A nanobody against a UPF0235 protein

The surface covered by this nanobody consisted of one face of a helix, a neighbouring strand and nearby loops. It offered a hydrophobic patch bordered by polar and acidic side chains, and it belonged to the UPF0235 protein COA62_10610 from Hyphomicrobiales.

The target sequence was: MSPPPIRLGREGALVRLRVVPNASADRIEGIVQLGDGNPALKLRVHAVPDKGKANAAVVKLLAKNWGVPRSSLTVVAGEKDRTKTLLLAGDPQERLTLLAGWFERL

The starting nanobody was: QVQLAESGGGLVQPGGSLRLSCSASGGLSKKAVLGWYRQAPGKQRELVASIFLGRIKITNYADSVKGRFTISRDNVEKRVYLEMNNLKPEDTAVYYCNAYDGGVHYWGQGTQVTVSS

Here is the predicted structure of the unmutated complex.
Amino acid sequence: MSPPPIRLGREGALVRLRVVPNASADRIEGIVQLGDGNPALKLRVHAVPDKGKANAAVVKLLAKNWGVPRSSLTVVAGEKDRTKTLLLAGDPQERLTLLAGWFERL
Amino acid sequence: QVQLAESGGGLVQPGGSLRLSCSASGGLSKKAVLGWYRQAPGKQRELVASIFLGRIKITNYADSVKGRFTISRDNVEKRVYLEMNNLKPEDTAVYYCNAYDGGVHYWGQGTQVTVSS
């Protein structure tokens, strides 16, 4: 199966997302493979497809699921796109441990 | 207490290869992350590669080493390797094995890698 969509950087862990806005409810749908062959975590969010509202809904959903403050999550690429990169700020090895554990339970 | 021991460093010419090994004793959990850091003189220690020891396969590399370095693990002996190919002078550094487990970073003593004509 595809590996989880996690990459480490100096500032923490980066997670590739596929975000479907304007859904009936917020939910996490699992790992999908994008057209370029790279994996992404697919999310549905209730928010309208407004950049700020969709990004805020993504941050709220994942902060709850990962048990981290919203302030540690930032959309760093693809802010207007359905394919986004989310930074989870912090120690890269610690953040890999947290995310890997979460993905193992998905 | 977790203890890490590195081996495999040395002097190599540009374009050459080395394989670093790190053994861990003292009982890492199944959720530990092992990795390799390096520190060149006058520079900050930087993460080179990471590998998650759990069931899903997660490896990560610094951009500067992608395609040249490979991290791998031996699940039986809890040993982690860094295969370094096409080495460049800028890869010269002390390489440290690191484990993150139970909220704590553990470090080896380091092994010198020197890439020079």
């Amino acid at each position: 199966m595809s590996p989880p969509p996690i990459r480490l950087g100096r500032e923490g862990a980066l997670v590739r997302l596929r975000v479907v806005p304007n859904a009936s409810a917020d939910r996490i749908e699992g790992i999908v493979q994008l057209g370029d062959g790279n994996p992404a975590l697919k999310l549905r969010v209730h928010a309208v497809p407004d950049k700020g509202k969709a990004n805020a809904a993504v941050v709220k959903l994942l902060a709850k699921n990962w048990g981290v403050p919203r302030s540690s999550l930032t959309v760093v690429a693809g802010e207007k796109d359905r394919t986004k990169t989310l930074l989870l700020a912090g120690d890269p090895q610690e953040r890999l441990t947290l995310l890997a554990g979460w993905f193992e339970r998905l | 207490q977790v203890q890490l021991a590195e081996s495999g460093g040395g002097l190599v010419q540009p374009g050459g290869s080395l394989r670093l090994s790190c053994s861990a004793s003292g009982g890492l959990s199944k959720k530990a992350v092992l990795g390799w850091y390096r520190q060149a003189p006058g520079k900050q220690r930087e993460l080179v590669a990471s590998i998650f020891l759990g069931r899903i396969k997660i490896t990560n590399y610094a951009d500067s080493v992608k395609g040249r370095f490979t991290i791998s693990r031996d699940n039986v002996e809890k040993r982690v390797y860094l295969e370094m190919n096409n080495l460049k002078p800028e890869d010269t550094a002390v390489y440290y094995c690191n484990a993150y487990d139970g909220g704590v970073h553990y470090w080896g003593q380091g092994t010198q890698v020197t890439v020079s004509s």

Residues are numbered sequentially along each chain, without an antibody numbering scheme, and substitutions always refer to the binder. Every structure and binding effect here was computed, and however plausible, none was measured.

At the start, the binder's CDR2 lay over target P4, A100 and E104, while CDR1 and CDR3 met the helix around target Q93 and T97. Framework residues covered the strand at target R7 and L8. Each mutant was made from the best design so far and compared with it.

The first mutant was G54S/I56F, in CDR2. G54 only grazed target E104, while I56 packed against target P4, A100 and E104 and hydrogen-bonded to E104 through its backbone. The pair ranked far lower, with no reliable pose. The ring may have been too bulky, or the loop may have needed glycine's flexibility.

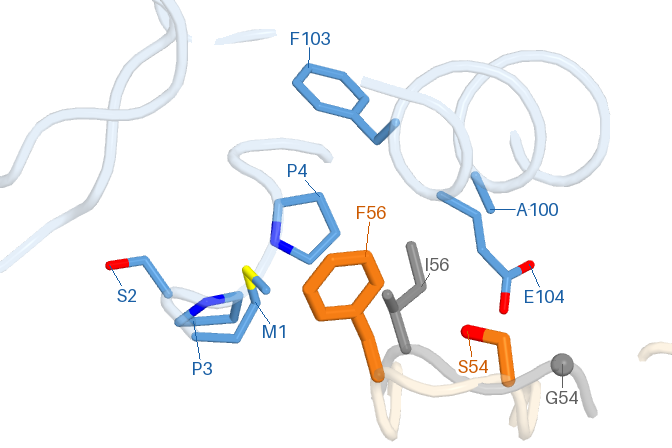
G54S/I56F near target P4, A100 and E104, with old side chains in gray, new ones in orange and target residues in blue. The close-ups each come from a single predicted structure, whose polar contacts are dashed; the description keeps to bonds found in a majority of the models.

K57P/V104T changed a CDR2 lysine that brushed target P3 and P4, and a CDR3 valine with no lasting target contact. Predicted binding was much weaker, and the binder could not be placed confidently. Proline restricts the backbone and might have distorted CDR2, though its effect was not isolated.

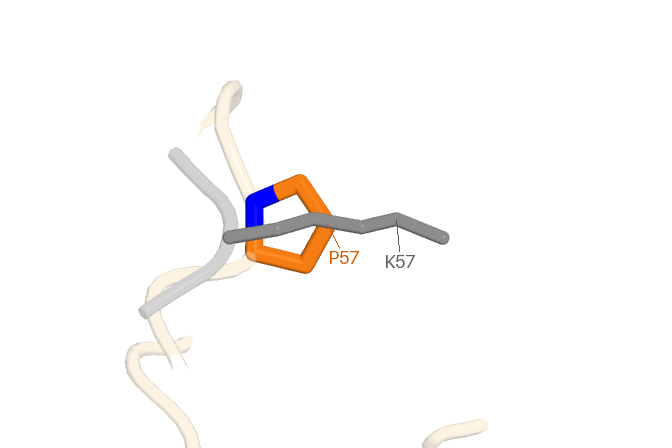
K57P, with no target residue near enough to draw.

K57M then altered that same lightly touching lysine alone. It too was a far poorer predicted binder, without a dependable pose. Such sparse contacts did not explain the loss. Since methionine and proline both lack lysine's charge, the charge may have mattered.

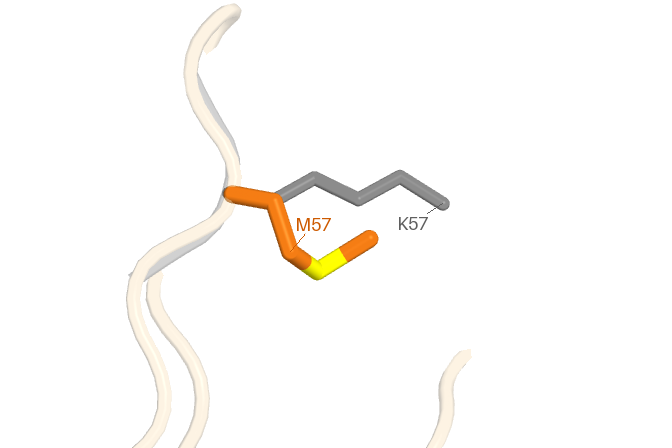
K57M, with no target residue within drawing range.

In G54H/H105L, the CDR2 glycine beside target E104 changed along with a CDR3 histidine that hydrogen-bonded to target D91 and packed against Q93. This mutant ranked much lower. The pose shifted, L105 made no stable contact, and binder V33 left the helix for target L8. Leucine could not replace the hydrogen bond, although H54, now skimming target T97 and A100, may also have moved the binder.

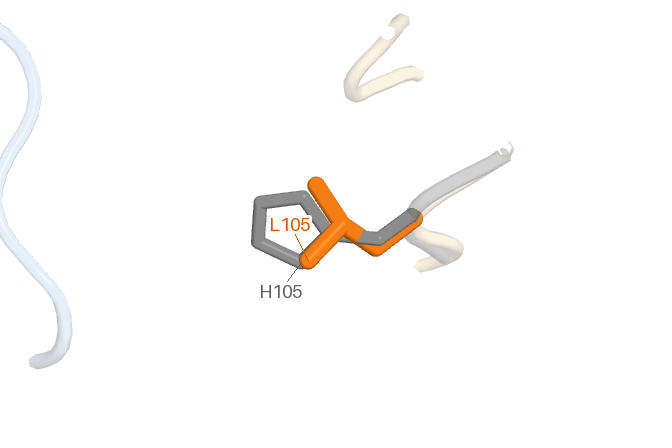
H105L, with the old binder laid onto the new pose and no target residue near enough to draw.

S50I/F52T replaced two CDR2 residues: S50 hydrogen-bonded to target Q93, and F52 lay against target A100 and E104. The combination was predicted to be strongly deleterious. No convincing pose emerged, perhaps because a polar contact and a broad aromatic surface were removed together.

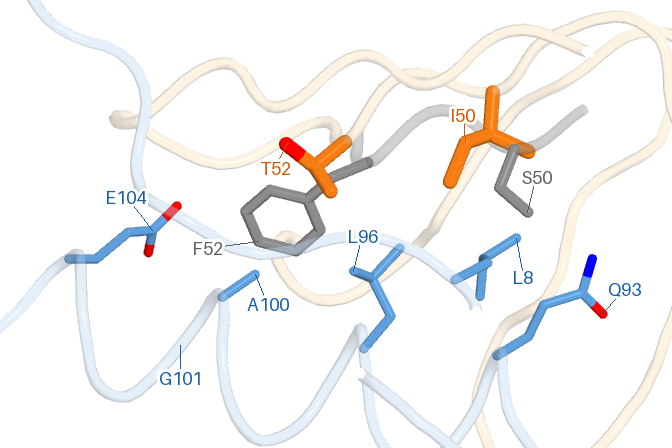
S50I/F52T near target L8, Q93, A100 and E104.

S50K/I58L revisited the serine bonded to target Q93 and changed a CDR2 isoleucine that packed against target P4, L96 and A100. It ranked far lower and had no trustworthy pose. Lysine may have been too long for the site, or leucine's different branching may have fitted poorly.

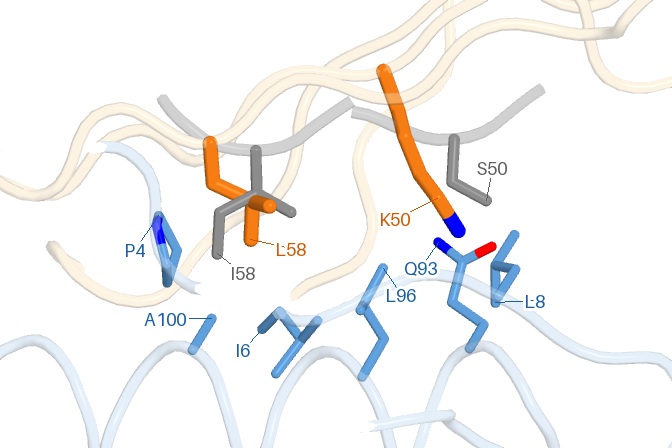
S50K/I58L near target P4, L8, Q93 and L96.

L34A/S50G trimmed a CDR1 leucine that scarcely reached target Q93 and removed the serine side chain bonded to it. The mutant was predicted to bind much more weakly. Both new residues made only glancing contacts. Binder N98 gained a hydrogen bond to target Q93, but binder V33 and I58 lost packing. Position 34 usually faces the nanobody's core, so alanine may also have loosened the loop's support.

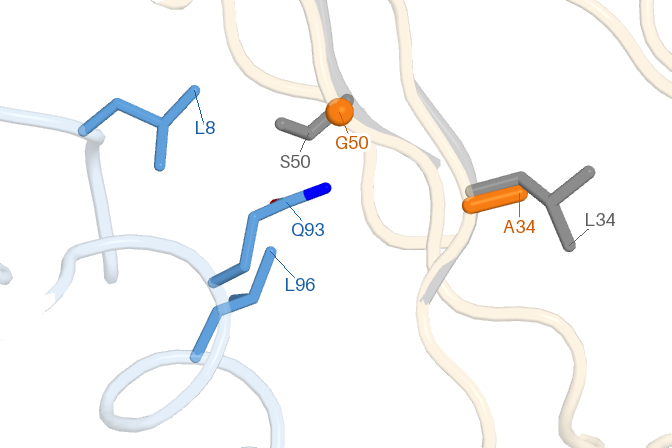
L34A/S50G near target L8, Q93 and L96.

F52Y added a hydroxyl to the CDR2 ring resting on target A100 and E104. It ranked higher and became the best design so far. Tyrosine kept the packing and added a hydrogen bond to target E104. A donor on the same ring apparently suited a spot where a small hydrophobic residue adjoined a carboxylate.

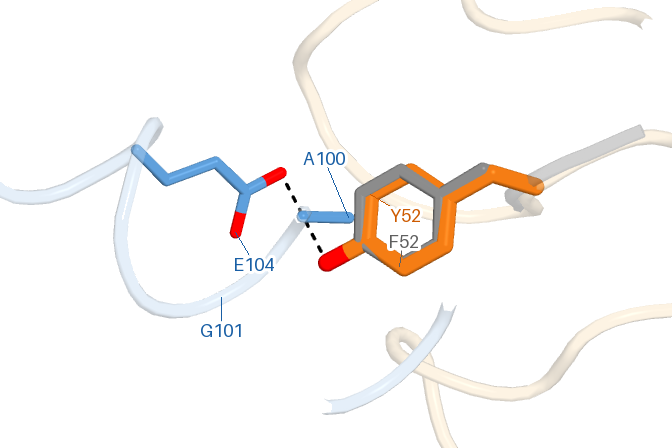
F52Y near target A100, G101 and E104.

Y52Q/Y100A exchanged that tyrosine and another in CDR3, which packed against target Q93, E94 and T97. The result was a much poorer predicted binder that could not be positioned reliably. Glutamine could still donate a hydrogen bond, but losing both rings probably removed too much contact surface.

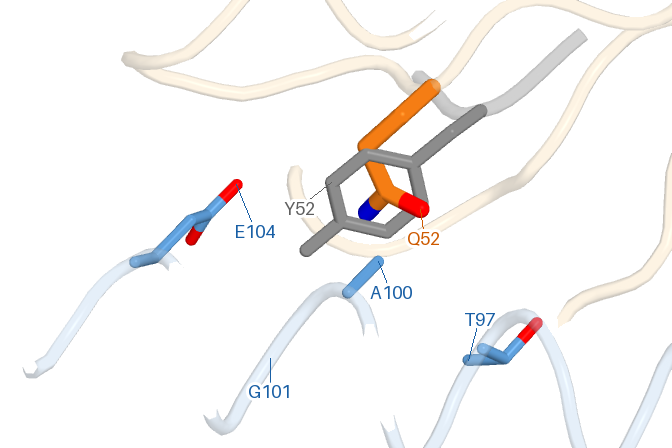
Y52Q near target T97, A100, G101 and E104.

Y52V tested the ring over target A100 and E104 by itself. The predicted effect was severely deleterious, and no clear pose remained. Valine is hydrophobic but short, which suggested that this position needed the reach and flat face of an aromatic side chain.

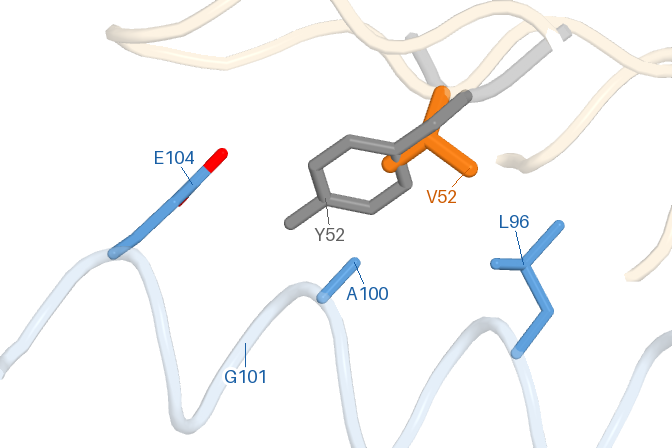
Y52V near target L96, A100, G101 and E104.

V33L/I58V lengthened a CDR1 residue lying on target L96 and T97, and shortened the CDR2 residue on target P4, L96 and A100. The pair was predicted to bind more tightly and was carried forward alongside Y52. L33 also reached target Q93, while V58 traded target A100 for I6. Binder Y37 replaced S50 as a hydrogen-bond partner of Q93, and binder I56 lost its backbone bond. Redistributing bulk around target L96 may have improved the fit, but neither substitution could be credited alone.

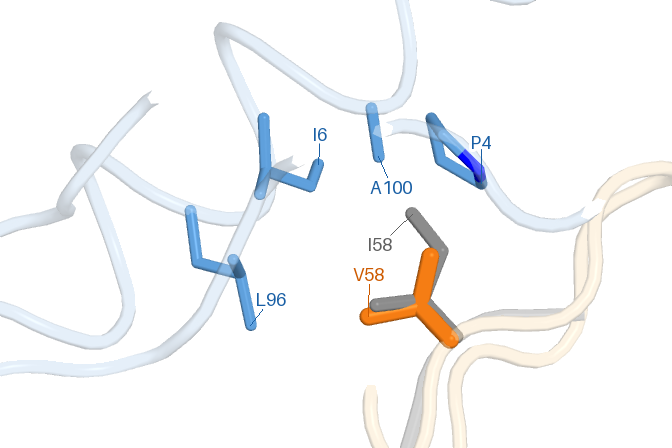
I58V near target P4, I6, L96 and A100.

K31L/Y52W changed a CDR1 lysine that by now barely met target T97, plus the tyrosine packed against target A100 and bonded to E104. The pair was predicted to be neutral and was not kept. Tryptophan preserved the hydrogen bond and spread onto target T97 and G101, while L31 stayed peripheral. Other contacts came and went, but a larger ring bearing a donor seemed acceptable.

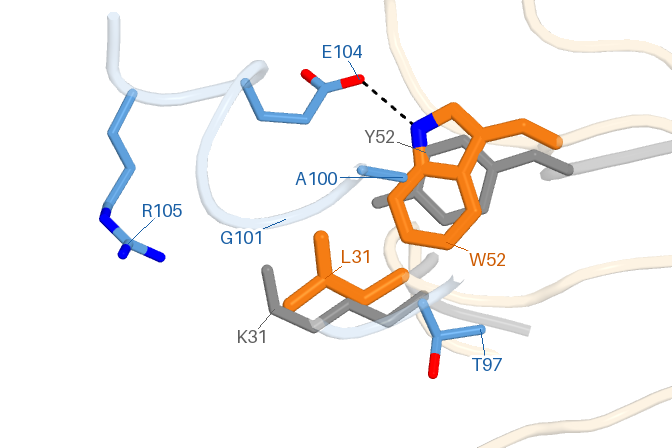
K31L/Y52W near target T97, A100, G101 and E104.

Y52F/G54S removed the hydroxyl bonded to target E104 and placed one on the nearby glycine, which hardly touched that glutamate. It ranked far lower. S54 bonded to target E104, but F52 lay over target L96, T97 and A100, and binder R55 lost its hydrogen bonds to E104. The new bond apparently could not compensate for the disturbed loop contacts.

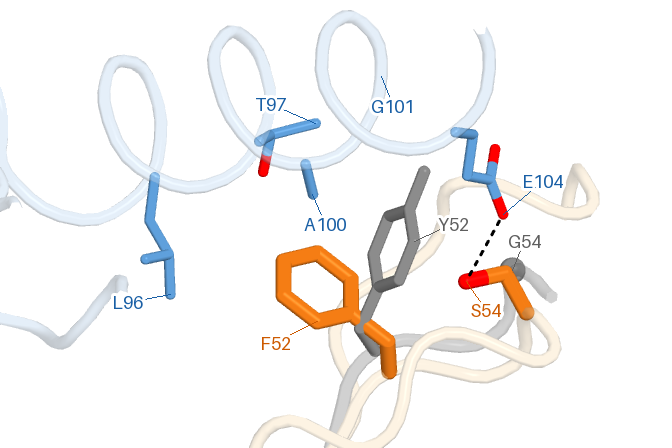
Y52F/G54S near target L96, T97, A100 and E104.

R55H replaced a CDR2 arginine that packed against target E104 and hydrogen-bonded to it through both backbone and side chain. Its rank was about the same, so arginine stayed. Histidine retained the packing and the bond from its own backbone, suggesting that the side-chain bond was dispensable.

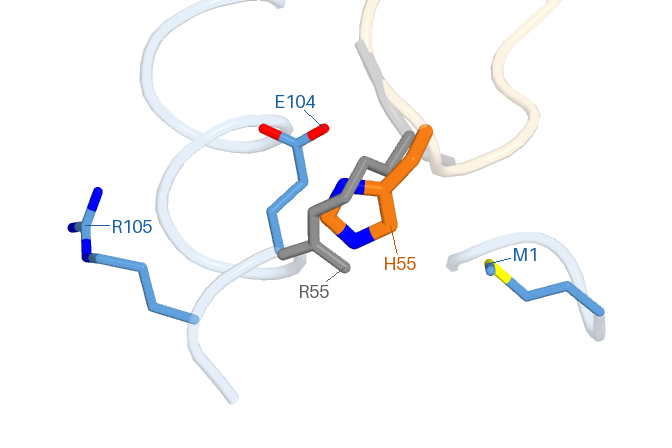
R55H near target M1, E104 and R105.

V58S/Y100L altered the valine against target P4, I6 and L96, and the tyrosine against target Q93 and E94. Much weaker binding was predicted. L100 kept both partners, whereas S58 only brushed target I6 and L96. A small polar residue probably suited that hydrophobic patch poorly, though losing the tyrosine ring may have contributed.

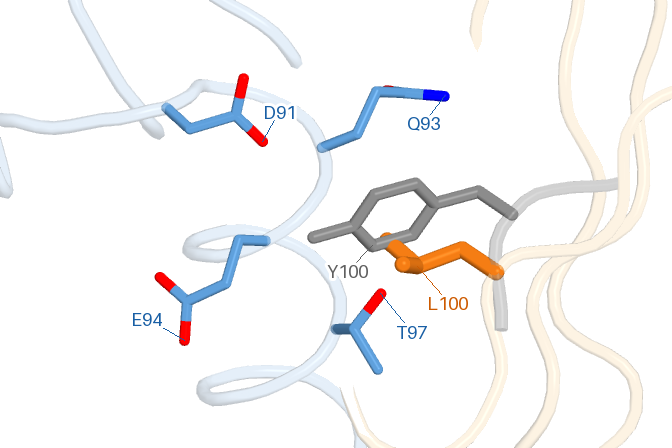
Y100L near target D91, Q93, E94 and T97.

I56A/H105K changed the CDR2 isoleucine on target P4, A100 and E104, and the CDR3 histidine, which now only grazed target Q93. It was a better predicted binder and became the best design so far. K105 formed a salt bridge with target D91 and a hydrogen bond to Q93, while A56 restored the backbone bond to target E104. Binder L33 and L47 gained packing on target L8, although binder Y37 lost its bond to Q93. Lysine's charge and a less crowded CDR2 could both have helped.

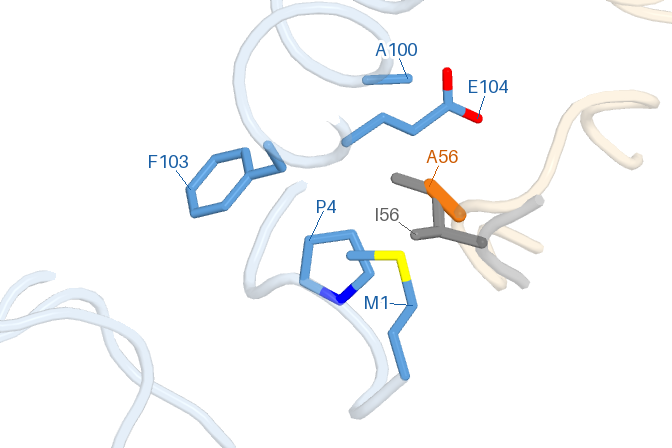
I56A near target P4, A100, F103 and E104.

K31V/G54N involved two marginal contacts, the lysine's with target T97 and the glycine's with target E104. This mutant ranked much lower. V31 made no consistent contact, and although N54 bonded to target E104, binder Y52 and A56 stopped packing against it. A side chain at 54 may have displaced its neighbours, consistent with every mutant there, though none changed it alone.

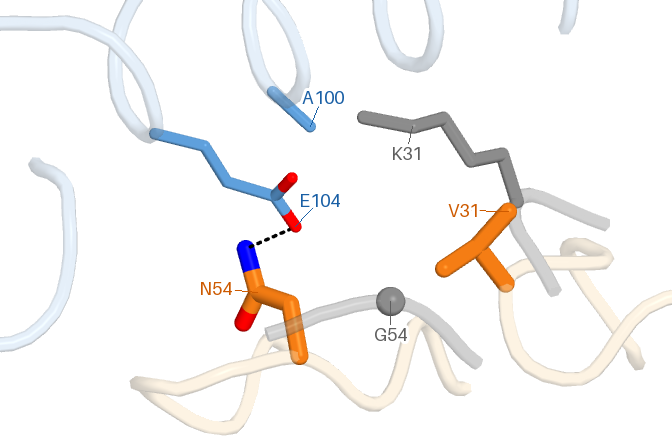
K31V/G54N near target A100 and E104.

Y52S/Y100R replaced the ring on target T97, A100 and E104 and the ring on target Q93, E94 and T97. The pair was predicted to be highly deleterious, leaving no credible pose. Arginine might have complemented target E94, but losing the ring at 52 was probably enough to explain the result.

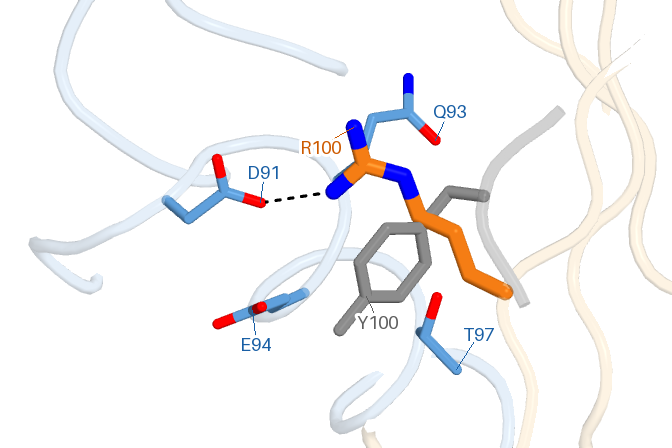
Y100R near target D91, Q93, E94 and T97.

L33M/K105R changed the leucine spanning target L8, Q93, L96 and T97, and the lysine linking target D91 and Q93. It ranked far lower. M33 held only target L96 and T97, and binder R105 kept the salt bridge but not the bond to Q93. Binder Y52 lost packing, and binder K31 approached the like charge of the target's own R105. Despite new framework and CDR2 contacts with target Q93, the altered side-chain shapes seemed to fit less well.

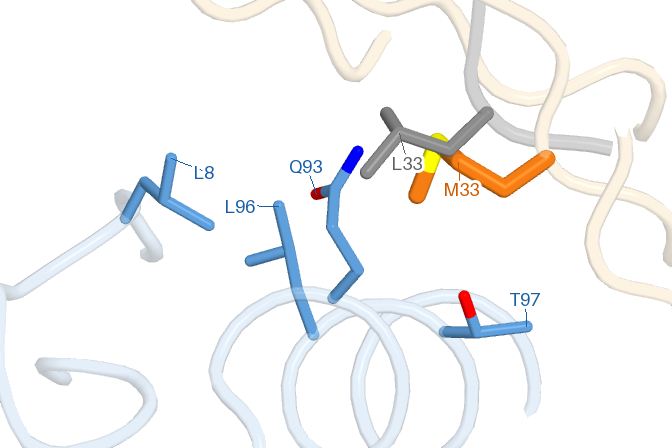
L33M near target L8, Q93, L96 and T97.

The best design overall carried V33L/F52Y/I56A/I58V/H105K. It ranked far higher than the start and had a confidently predicted interface.

Its sequence was: QVQLAESGGGLVQPGGSLRLSCSASGGLSKKALLGWYRQAPGKQRELVASIYLGRAKVTNYADSVKGRFTISRDNVEKRVYLEMNNLKPEDTAVYYCNAYDGGVKYWGQGTQVTVSS

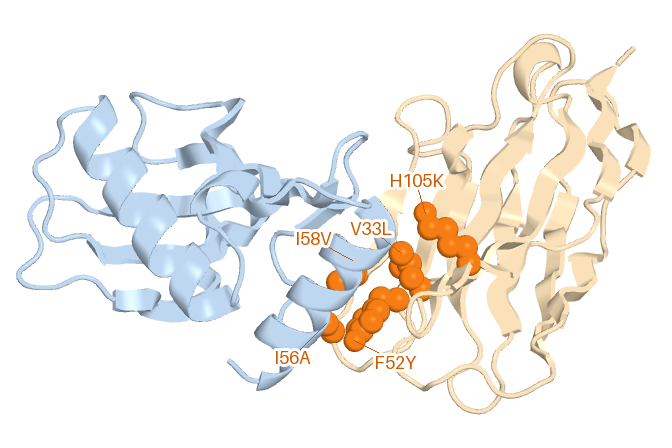
The final complex, with the target in pale blue, the binder in pale orange and side chains that differ from the start as orange spheres.

Taken together, the predictions favored an aromatic ring at binder position 52, over target A100 and E104. Tyrosine or tryptophan served, although tyrosine's hydrogen bond did not persist in the final model. They favored branched hydrophobic residues around target L96, with leucine at binder 33 and valine at 58. Alanine at binder 56, whose backbone joined that of 55 in holding target E104, was favored together with lysine at 105, facing target D91 and Q93. Binder Y100 and N98 completed the helix contacts, while framework L47 and N60 held the strand.

The predictions argued most directly against shrinking the ring at binder 52 or replacing K57. With less certainty, since those substitutions came in pairs, they also disfavored replacing binder S50, G54 or Y100, putting a bulky ring at 56, or making 58 polar. An added hydrogen bond was not enough when the surrounding packing was lost.